Substitutions in a minibinder against a DNA repair methyltransferase

The binder covers a helical face and neighbouring loops of methylated-DNA--[protein]-cysteine S-methyltransferase from Pseudomonadota, where charged side chains border a nonpolar patch.

Target sequence: MTNAYSAVMTAPFGVLGLVVRGEALAGVDFLPAATPLVPARDALTREAVRQLGAYFENPRFAFDVPLLIAGTEFQKRVWALMCAIPVGAAKSYGEAARDLKSAARAVGGACGANPLAIVIPCHRIVAARGLGGFMGRTVDDTLKIKRWLLQHEGYPGVN

Starting binder, 72 residues: MDELLEERIKQVKEKIEKRRKAGKMSDEFYDFFVEFLNELKKKYEESGELKDKEALERFISFLENFFDNENQ

Structure prediction before any mutation:
């Protein structure tokens, strides 16, 4: 049976599922650590795997792969803003909301709708106290991943 | 500001302008991208700091690589 992922790769915190559609990366999902690995079977998927591996080796690695991003115009503004947050820095939900002339709750909703974890760095949006949620949740496993990403990037505000 | 980076800015502005004219992007959405790009450019020009150059370059890369449906 063909699974929904174009590849499933290891990461320092578990495993990632990648979705490639046509000629663009369309999804990056955090998967349970026990998920069976799936090798990349096409050139674009292999390149996406390589770039994520390069990021795990060096947090300053700049992703350069075509992105298929479906969403509302507001969601796309939030995701674009995230990409401009420097490695090692973060914005609060309130700060991002002010930049977007919106509300923190709406920014949080867009963060949870991020289709391309890590590549669109929603982990760089944090609460005024602590990390806040991640991928629309505040469960321990997802917050461990957020913490790992921020620590990997050298953000000084990690608990 | 180096000439290669200036050329990338010019090209990505043309890309999003073409999308706006084709009805694939609202005027408000276009205005946000142009304004934010100009703010990032100004910040780097004033600071000269690597982090600000990287922020600008990553935003440009997002716009260069961006598709919003499989027909692009």
């Amino acid at each position: 049976m063909t699974n929904a992922y174009s590849a499933v790769m290891t990461a320092p915190f578990g495993v990632l599922g990648l979705v490639v559609r046509g000629e663009a990366l369309a999804g990056v999902d955090f998967l349970p650590a026990a998920t069976p690995l799936v090798p990349a079977r096409d050139a674009l998927t292999r390149e996406a795997v390589r770039q994520l591996g390069a990021y795990f080796e060096n947090p300053r690695f700049a992703f350069d792969v075509p992105l298929l991003i479906a969403g509302t115009e507001f969601q796309k503004r939030v995701w674009a803003l995230m990409c401009a947050i420097p490695v090692g820095a973060a914005k609060s939900y309130g700060e991002a909301a002010r930049d977007l002339k919106s509300a923190a709750r709406a920014v949080g909703g867009a963060c949870g709708a991020n289709p391309l974890a890590i590549v669109i760095p929603c982990h760089r949006i944090v609460a005024a106290r602590g990390l806040g949620g991640f991928m629309g949740r505040t469960v321990d496993d997802t917050l461990k991943i957020k913490r790992w990403l921020l620590q990997h990037e050298g953000y000084p505000g990690v608990n | 500001m180096d000439e290669l980076l200036e050329e990338r800015i010019k090209q990505v502005k043309e890309k999003i302008e073409k999308r706006r004219k084709a009805g694939k992007m609202s005027d408000e959405f276009y205005d946000f991208f142009v304004e934010f790009l100009n703010e990032l450019k100004k910040k780097y020009e004033e600071s000269g700091e690597l982090k600000d150059k990287e922020a600008l370059e990553r935003f440009i890369s997002f716009l260069e690589n961006f598709f919003d449906n499989e027909n692009q």

All structures and changes in binding here are computed predictions, unconfirmed by measurement. Each round modifies the running best, initially the starting binder, which meets the target mainly through its second and third helices.

In round 1, binder asparagine 65 goes to tryptophan and phenylalanine 67 to leucine. Both original residues hydrogen-bond to the backbone of the target loop around Leu67. Does this improve, impair or maintain binding?

It is predicted to impair binding greatly, and no reliable complex emerges. Tryptophan may crowd the loop, but neither substitution is tested alone.

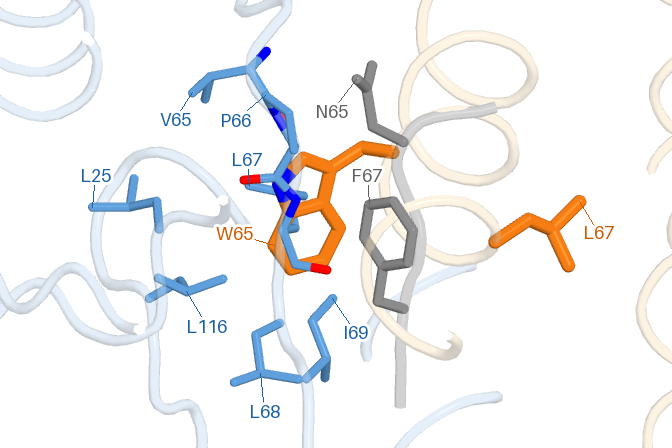
Asparagine 65 to tryptophan and phenylalanine 67 to leucine are overlaid on the earlier pose, old side chains gray and new ones orange, with target residues including Val65 through Ile69 blue. These views use one predicted model apiece and draw its polar contacts as dashes; the text counts only contacts that most of the models share.

Round 2 changes phenylalanine 32 to aspartate and glutamate 54 to alanine. The ring lies against target Arg77 and Leu100, and the glutamate pairs with target Arg60. Good idea or bad?

Bad: predicted binding drops sharply. The binder finds no convincing placement, perhaps because nonpolar packing and a salt bridge disappear together.

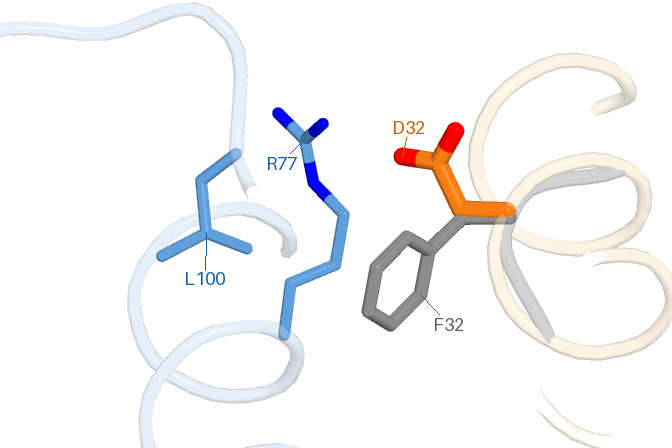
Phenylalanine 32 to aspartate is overlaid on the earlier pose beside target Arg77 and Leu100.

True or false: round 3, phenylalanine 32 to tyrosine, costs binding at that second-helix contact with target Arg77 and Leu100?

True, much binding is predicted to be lost, with no dependable pose. Tyrosine adds only a hydroxyl, suggesting little tolerance for extra size or polarity.

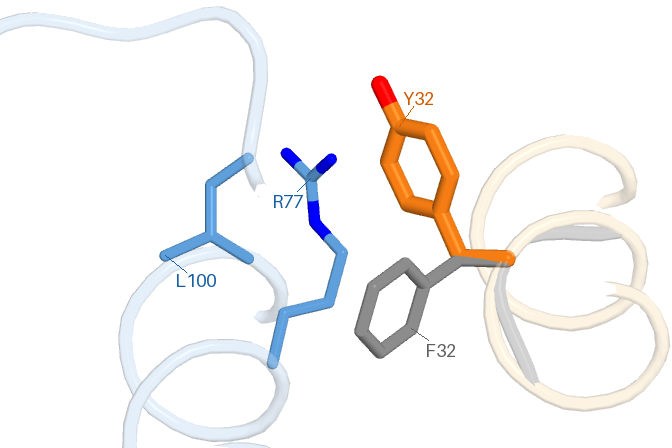
Phenylalanine 32 to tyrosine is overlaid on the earlier pose beside target Arg77 and Leu100.

Round 4 changes glutamate 39 to lysine and phenylalanine 66 to leucine. The glutamate has no regular partner, while the ring touches target Ile69 and Lys76. Does this damage the interface?

No, predicted binding benefits greatly, and both substitutions carry forward. Binder Lys39 forms a salt bridge with target Asp99, and binder Leu66 keeps the contact with target Ile69. Complementary charge plausibly helps, though the credit cannot be divided.

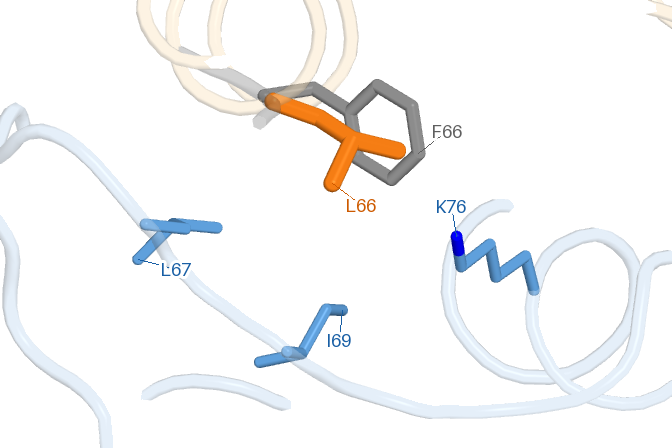
Phenylalanine 66 to leucine appears with target Leu67, Ile69 and Lys76.

Round 5 changes glutamate 28 to tryptophan, where the second helix has a salt bridge to target Arg77. Is binding improved, impaired or maintained?

It is expected to be much impaired, and the binder cannot be placed with confidence. A bulky neutral ring probably cannot replace the charge pairing.

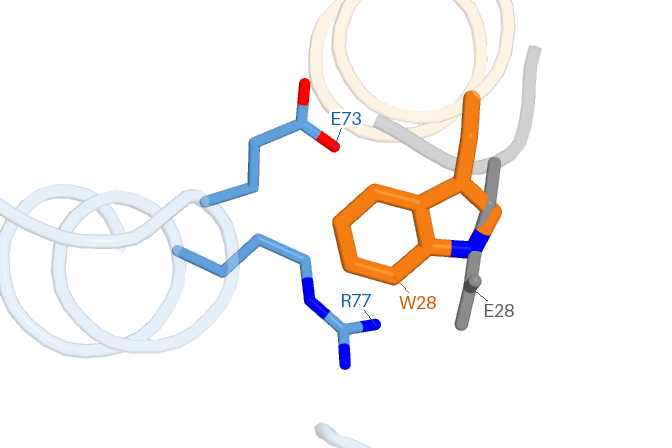
Glutamate 28 to tryptophan appears with target Glu73 and Arg77.

Round 6 changes asparagine 65 to threonine and leucine 66 to methionine. These third-helix residues touch target Asp64 through Leu67, and Ile69, respectively. Good idea or bad?

Good: predicted affinity rises, and both join the running best. Threonine rests against target Leu67 and Ile69, and methionine reaches target Lys76. Binder Phe33 also gains contact with target Arg77 and Ala80. Together the substitutions may improve nonpolar fit.

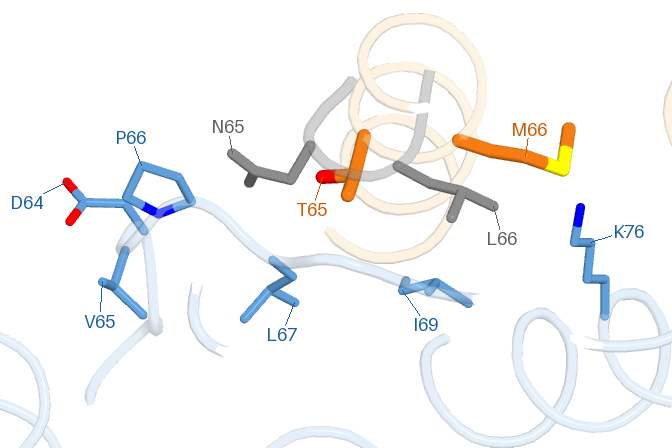
Asparagine 65 to threonine and leucine 66 to methionine appear with target Asp64, Leu67, Ile69 and Lys76.

Round 7 changes phenylalanine 62 to valine and asparagine 69 to methionine. The ring sits among target Ile69, Lys76, Trp79 and Ala80, and the asparagine hydrogen-bonds to the target backbone at Leu67 and Ile69. True or false: this costs binding?

True, the predicted loss is large. Valine reaches only target Ala80 and Cys83, while methionine trades the hydrogen bonds for contact with target Glu23, Ala24 and Leu68. Valine may underfill its site, though it is not tested alone.

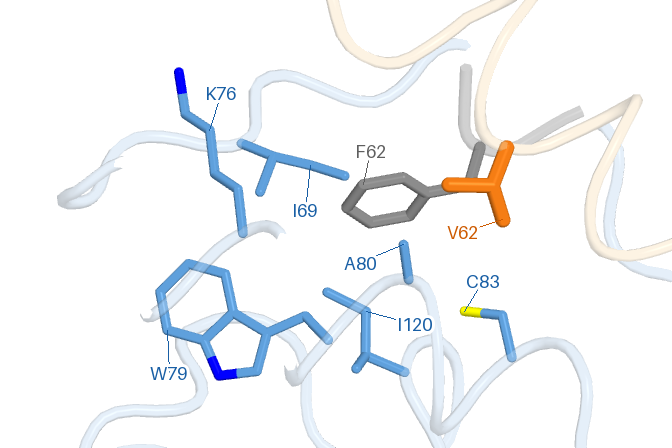
Phenylalanine 62 to valine appears with target Ile69, Lys76, Trp79, Ala80 and Cys83.

Round 8 changes threonine 65 to glutamine and asparagine 69 to methionine, both at contacts with target Leu67 and Ile69. Does the interface suffer?

No, modelled binding holds about level, and the running best stays. Glutamine hydrogen-bonds to the target backbone at Val65 and Leu67, perhaps offsetting the asparagine's lost bonds. Methionine lies against target Ala24, Leu67 and Leu68, and its tolerance here casts suspicion on the previous round's valine.

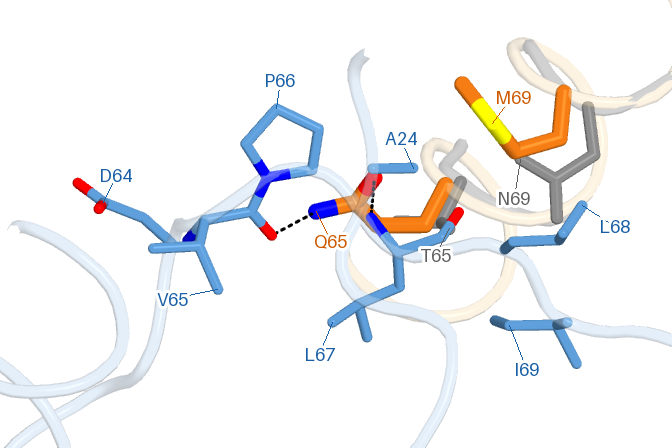
Threonine 65 to glutamine and asparagine 69 to methionine appear with target Ala24 and Asp64 through Ile69.

Round 9 changes glutamate 54 to tryptophan at the third helix's salt bridge with target Arg60. Will binding rise, fall or hold?

It is predicted to fall steeply. Tryptophan finds no lasting partner, suggesting that the charge pair helps secure this edge of the interface.

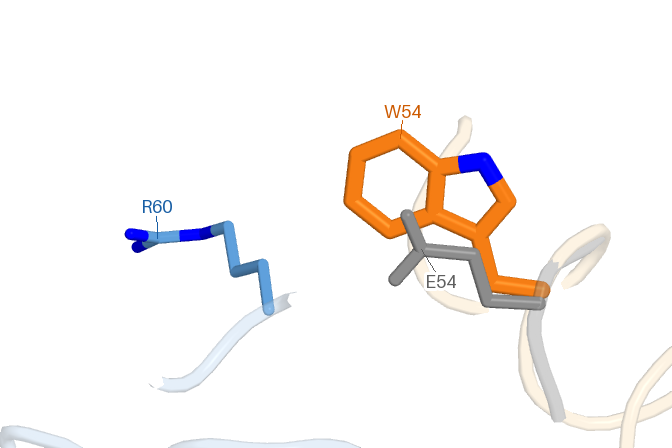
Glutamate 54 to tryptophan appears with target Arg60.

Round 10 changes glutamate 54 to alanine, opposite target Arg60, and phenylalanine 62 to tyrosine, against target Trp79 and its neighbours. Good idea or bad?

Bad: modelled binding drops heavily, leaving no trustworthy arrangement. The lost salt bridge, the added hydroxyl or both could be responsible.

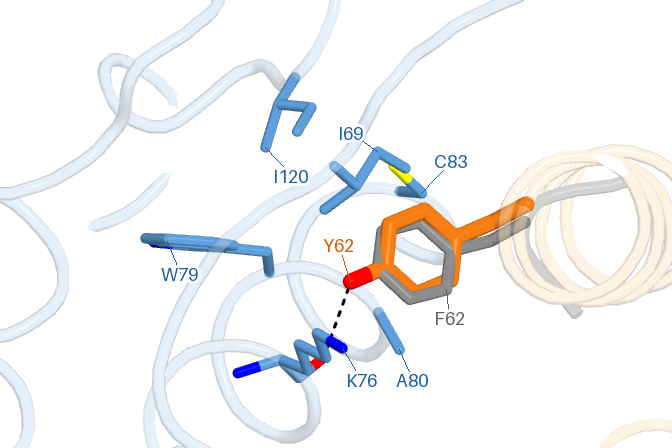
Phenylalanine 62 to tyrosine appears with target Ile69, Trp79, Ala80 and Ile120.

True or false: round 11, phenylalanine 62 to tyrosine alone, costs binding where the ring meets target Ile69, Lys76, Trp79 and Ala80?

True, a large loss is predicted, again without a reliable complex. This largely nonpolar site probably lacks room or a partner for the hydroxyl.

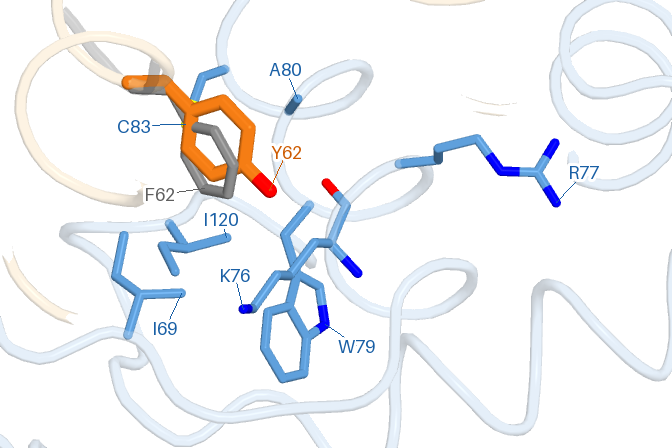
Phenylalanine 62 to tyrosine is overlaid on the earlier pose among target Ile69, Lys76, Trp79 and Ala80.

Round 12 changes alanine 55 to isoleucine and glutamate 70 to lysine. The alanine touches target Ala84, and the glutamate has no consistent contact. Is the interface harmed?

Yes, computed binding suffers badly. Isoleucine reaches target Ala84 and Pro86, lysine stays unengaged, and the second helix loses some packing against target Arg77 and Leu81. Added bulk might disturb the fit, but the contacts do not settle the cause.

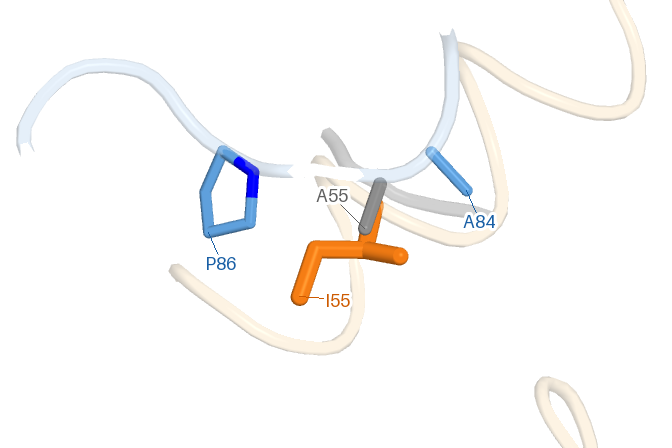
Alanine 55 to isoleucine appears with target Ala84 and Pro86.

Round 13 changes phenylalanine 29 to threonine, where the second helix leans on target Glu73, Lys76 and Arg77. Does this improve, impair or maintain binding?

Predicted binding improves, and the substitution is kept. Threonine hydrogen-bonds to target Glu73 and Arg77, and binder Phe32 gains contact with target Leu81. A small polar side chain seems to suit this charged rim better than a ring.

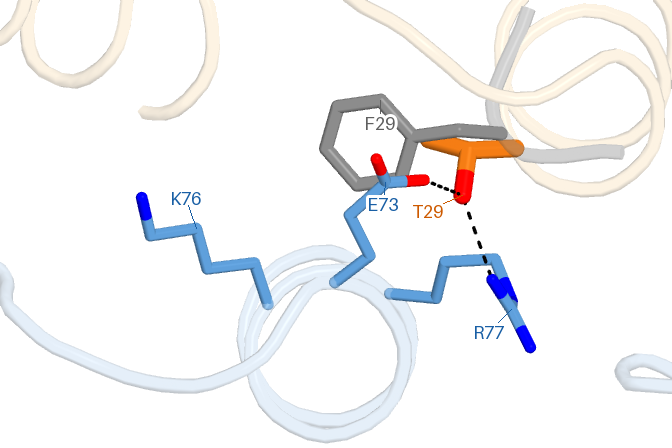
Phenylalanine 29 to threonine appears with target Glu73, Lys76 and Arg77.

Round 14 changes phenylalanine 62 to tyrosine and methionine 66 to arginine. The ring occupies the site around target Trp79, and methionine touches target Lys76. Good idea or bad?

Bad: expected binding is far weaker, with no credible placement. Tyrosine alone was already unfavorable, and arginine may add repulsion from target Lys76.

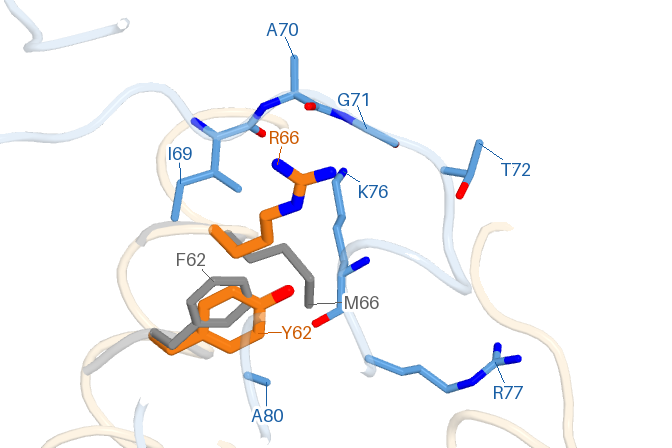
Phenylalanine 62 to tyrosine and methionine 66 to arginine are overlaid on the earlier pose near target Ile69, Lys76 and Ala80.

Round 15 changes phenylalanine 32 to leucine and glutamate 70 to arginine. The ring touches target Arg77, Leu81 and Leu100, while the glutamate grazes target Lys76. True or false: this costs binding?

True, the computed loss is large. The binder shifts, leucine only brushes target Arg77 and Leu100, and the new arginine finds no stable partner. Binder Glu28 also loses its salt bridge. Looser packing may be responsible, though either substitution could contribute.

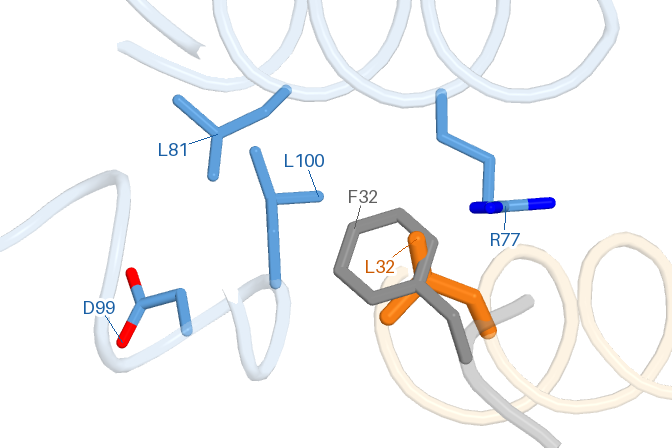
Phenylalanine 32 to leucine appears with target Arg77, Leu81, Asp99 and Leu100.

Round 16 changes phenylalanine 32 to aspartate alone, against target Arg77, Leu81 and Leu100. Does this damage the interface?

Yes, binding is expected to suffer greatly. The binder adopts a different pose, with aspartate just skimming the target's own Pro32. A short, charged side chain presumably suits the leucine patch poorly.

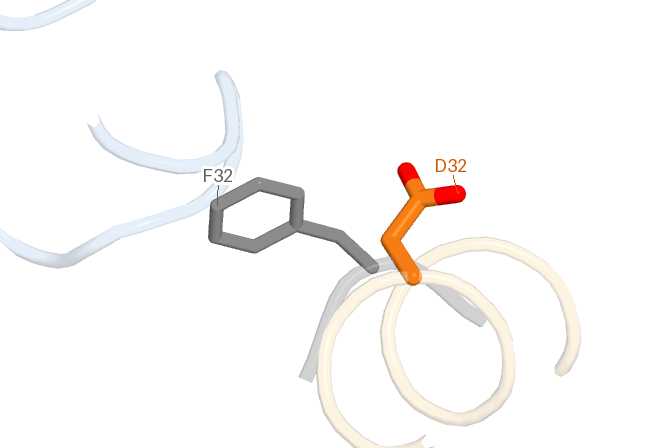
Phenylalanine 32 to aspartate is shown with the earlier binder overlaid on the variant's pose.

Round 17 changes only phenylalanine 32 to leucine, at the same contact with target Arg77, Leu81 and Leu100. Will binding rise, fall or hold?

It is predicted to fall sharply. Leucine still touches target Arg77 and Leu100 but misses Leu81, and binder Lys39 loses its salt bridge. Being nonpolar is apparently not enough without the ring's reach and shape.

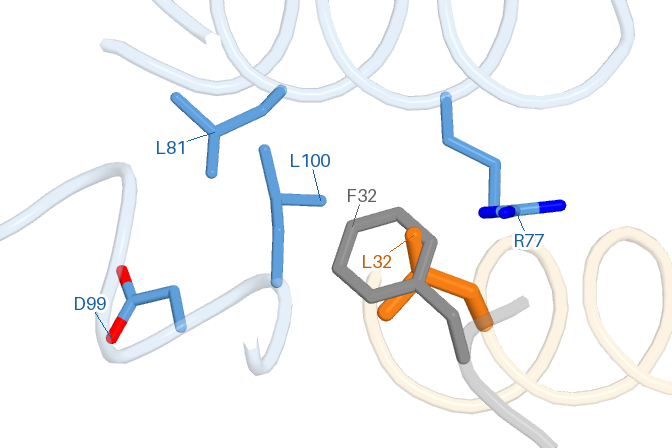
Phenylalanine 32 to leucine is shown beside target Arg77, Leu81, Asp99 and Leu100.

The best design overall carries phenylalanine 29 to threonine, glutamate 39 to lysine, asparagine 65 to threonine and phenylalanine 66 to methionine. It is predicted to bind far better than the start.

Its sequence: MDELLEERIKQVKEKIEKRRKAGKMSDETYDFFVEFLNKLKKKYEESGELKDKEALERFISFLETMFDNENQ

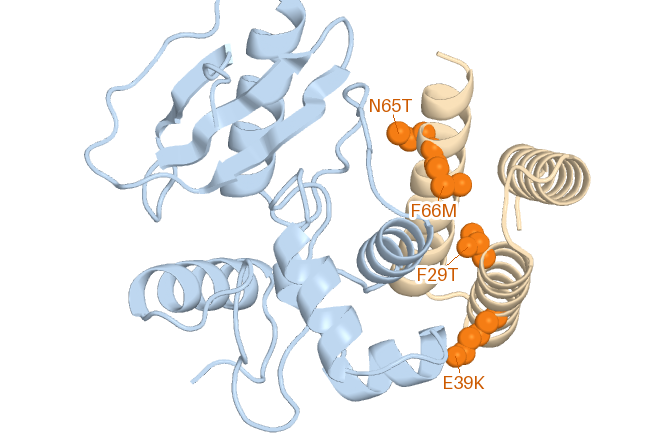
The final complex shows the target pale blue, the binder pale orange and side chains differing from the start as orange spheres.

What does this target want from a binder? The predictions favor phenylalanine at binder position 32, against target Arg77, Leu81 and Leu100, and at 62, beside target Ile69, Trp79 and Ala80. Around these rings they favor polar partners: binder Glu28 for target Arg77, Glu54 for target Arg60, and Thr29 for target Glu73 and Arg77. Binder Lys39 facing target Asp99, Thr65 on the target loop and Met66 against target Lys76 are also favored, though only on evidence from paired substitutions.

The predictions argue against shrinking either ring or giving it a hydroxyl, putting aspartate at 32, and replacing glutamate 28 or 54 with tryptophan. Less certainly, they discourage extra bulk at binder position 55.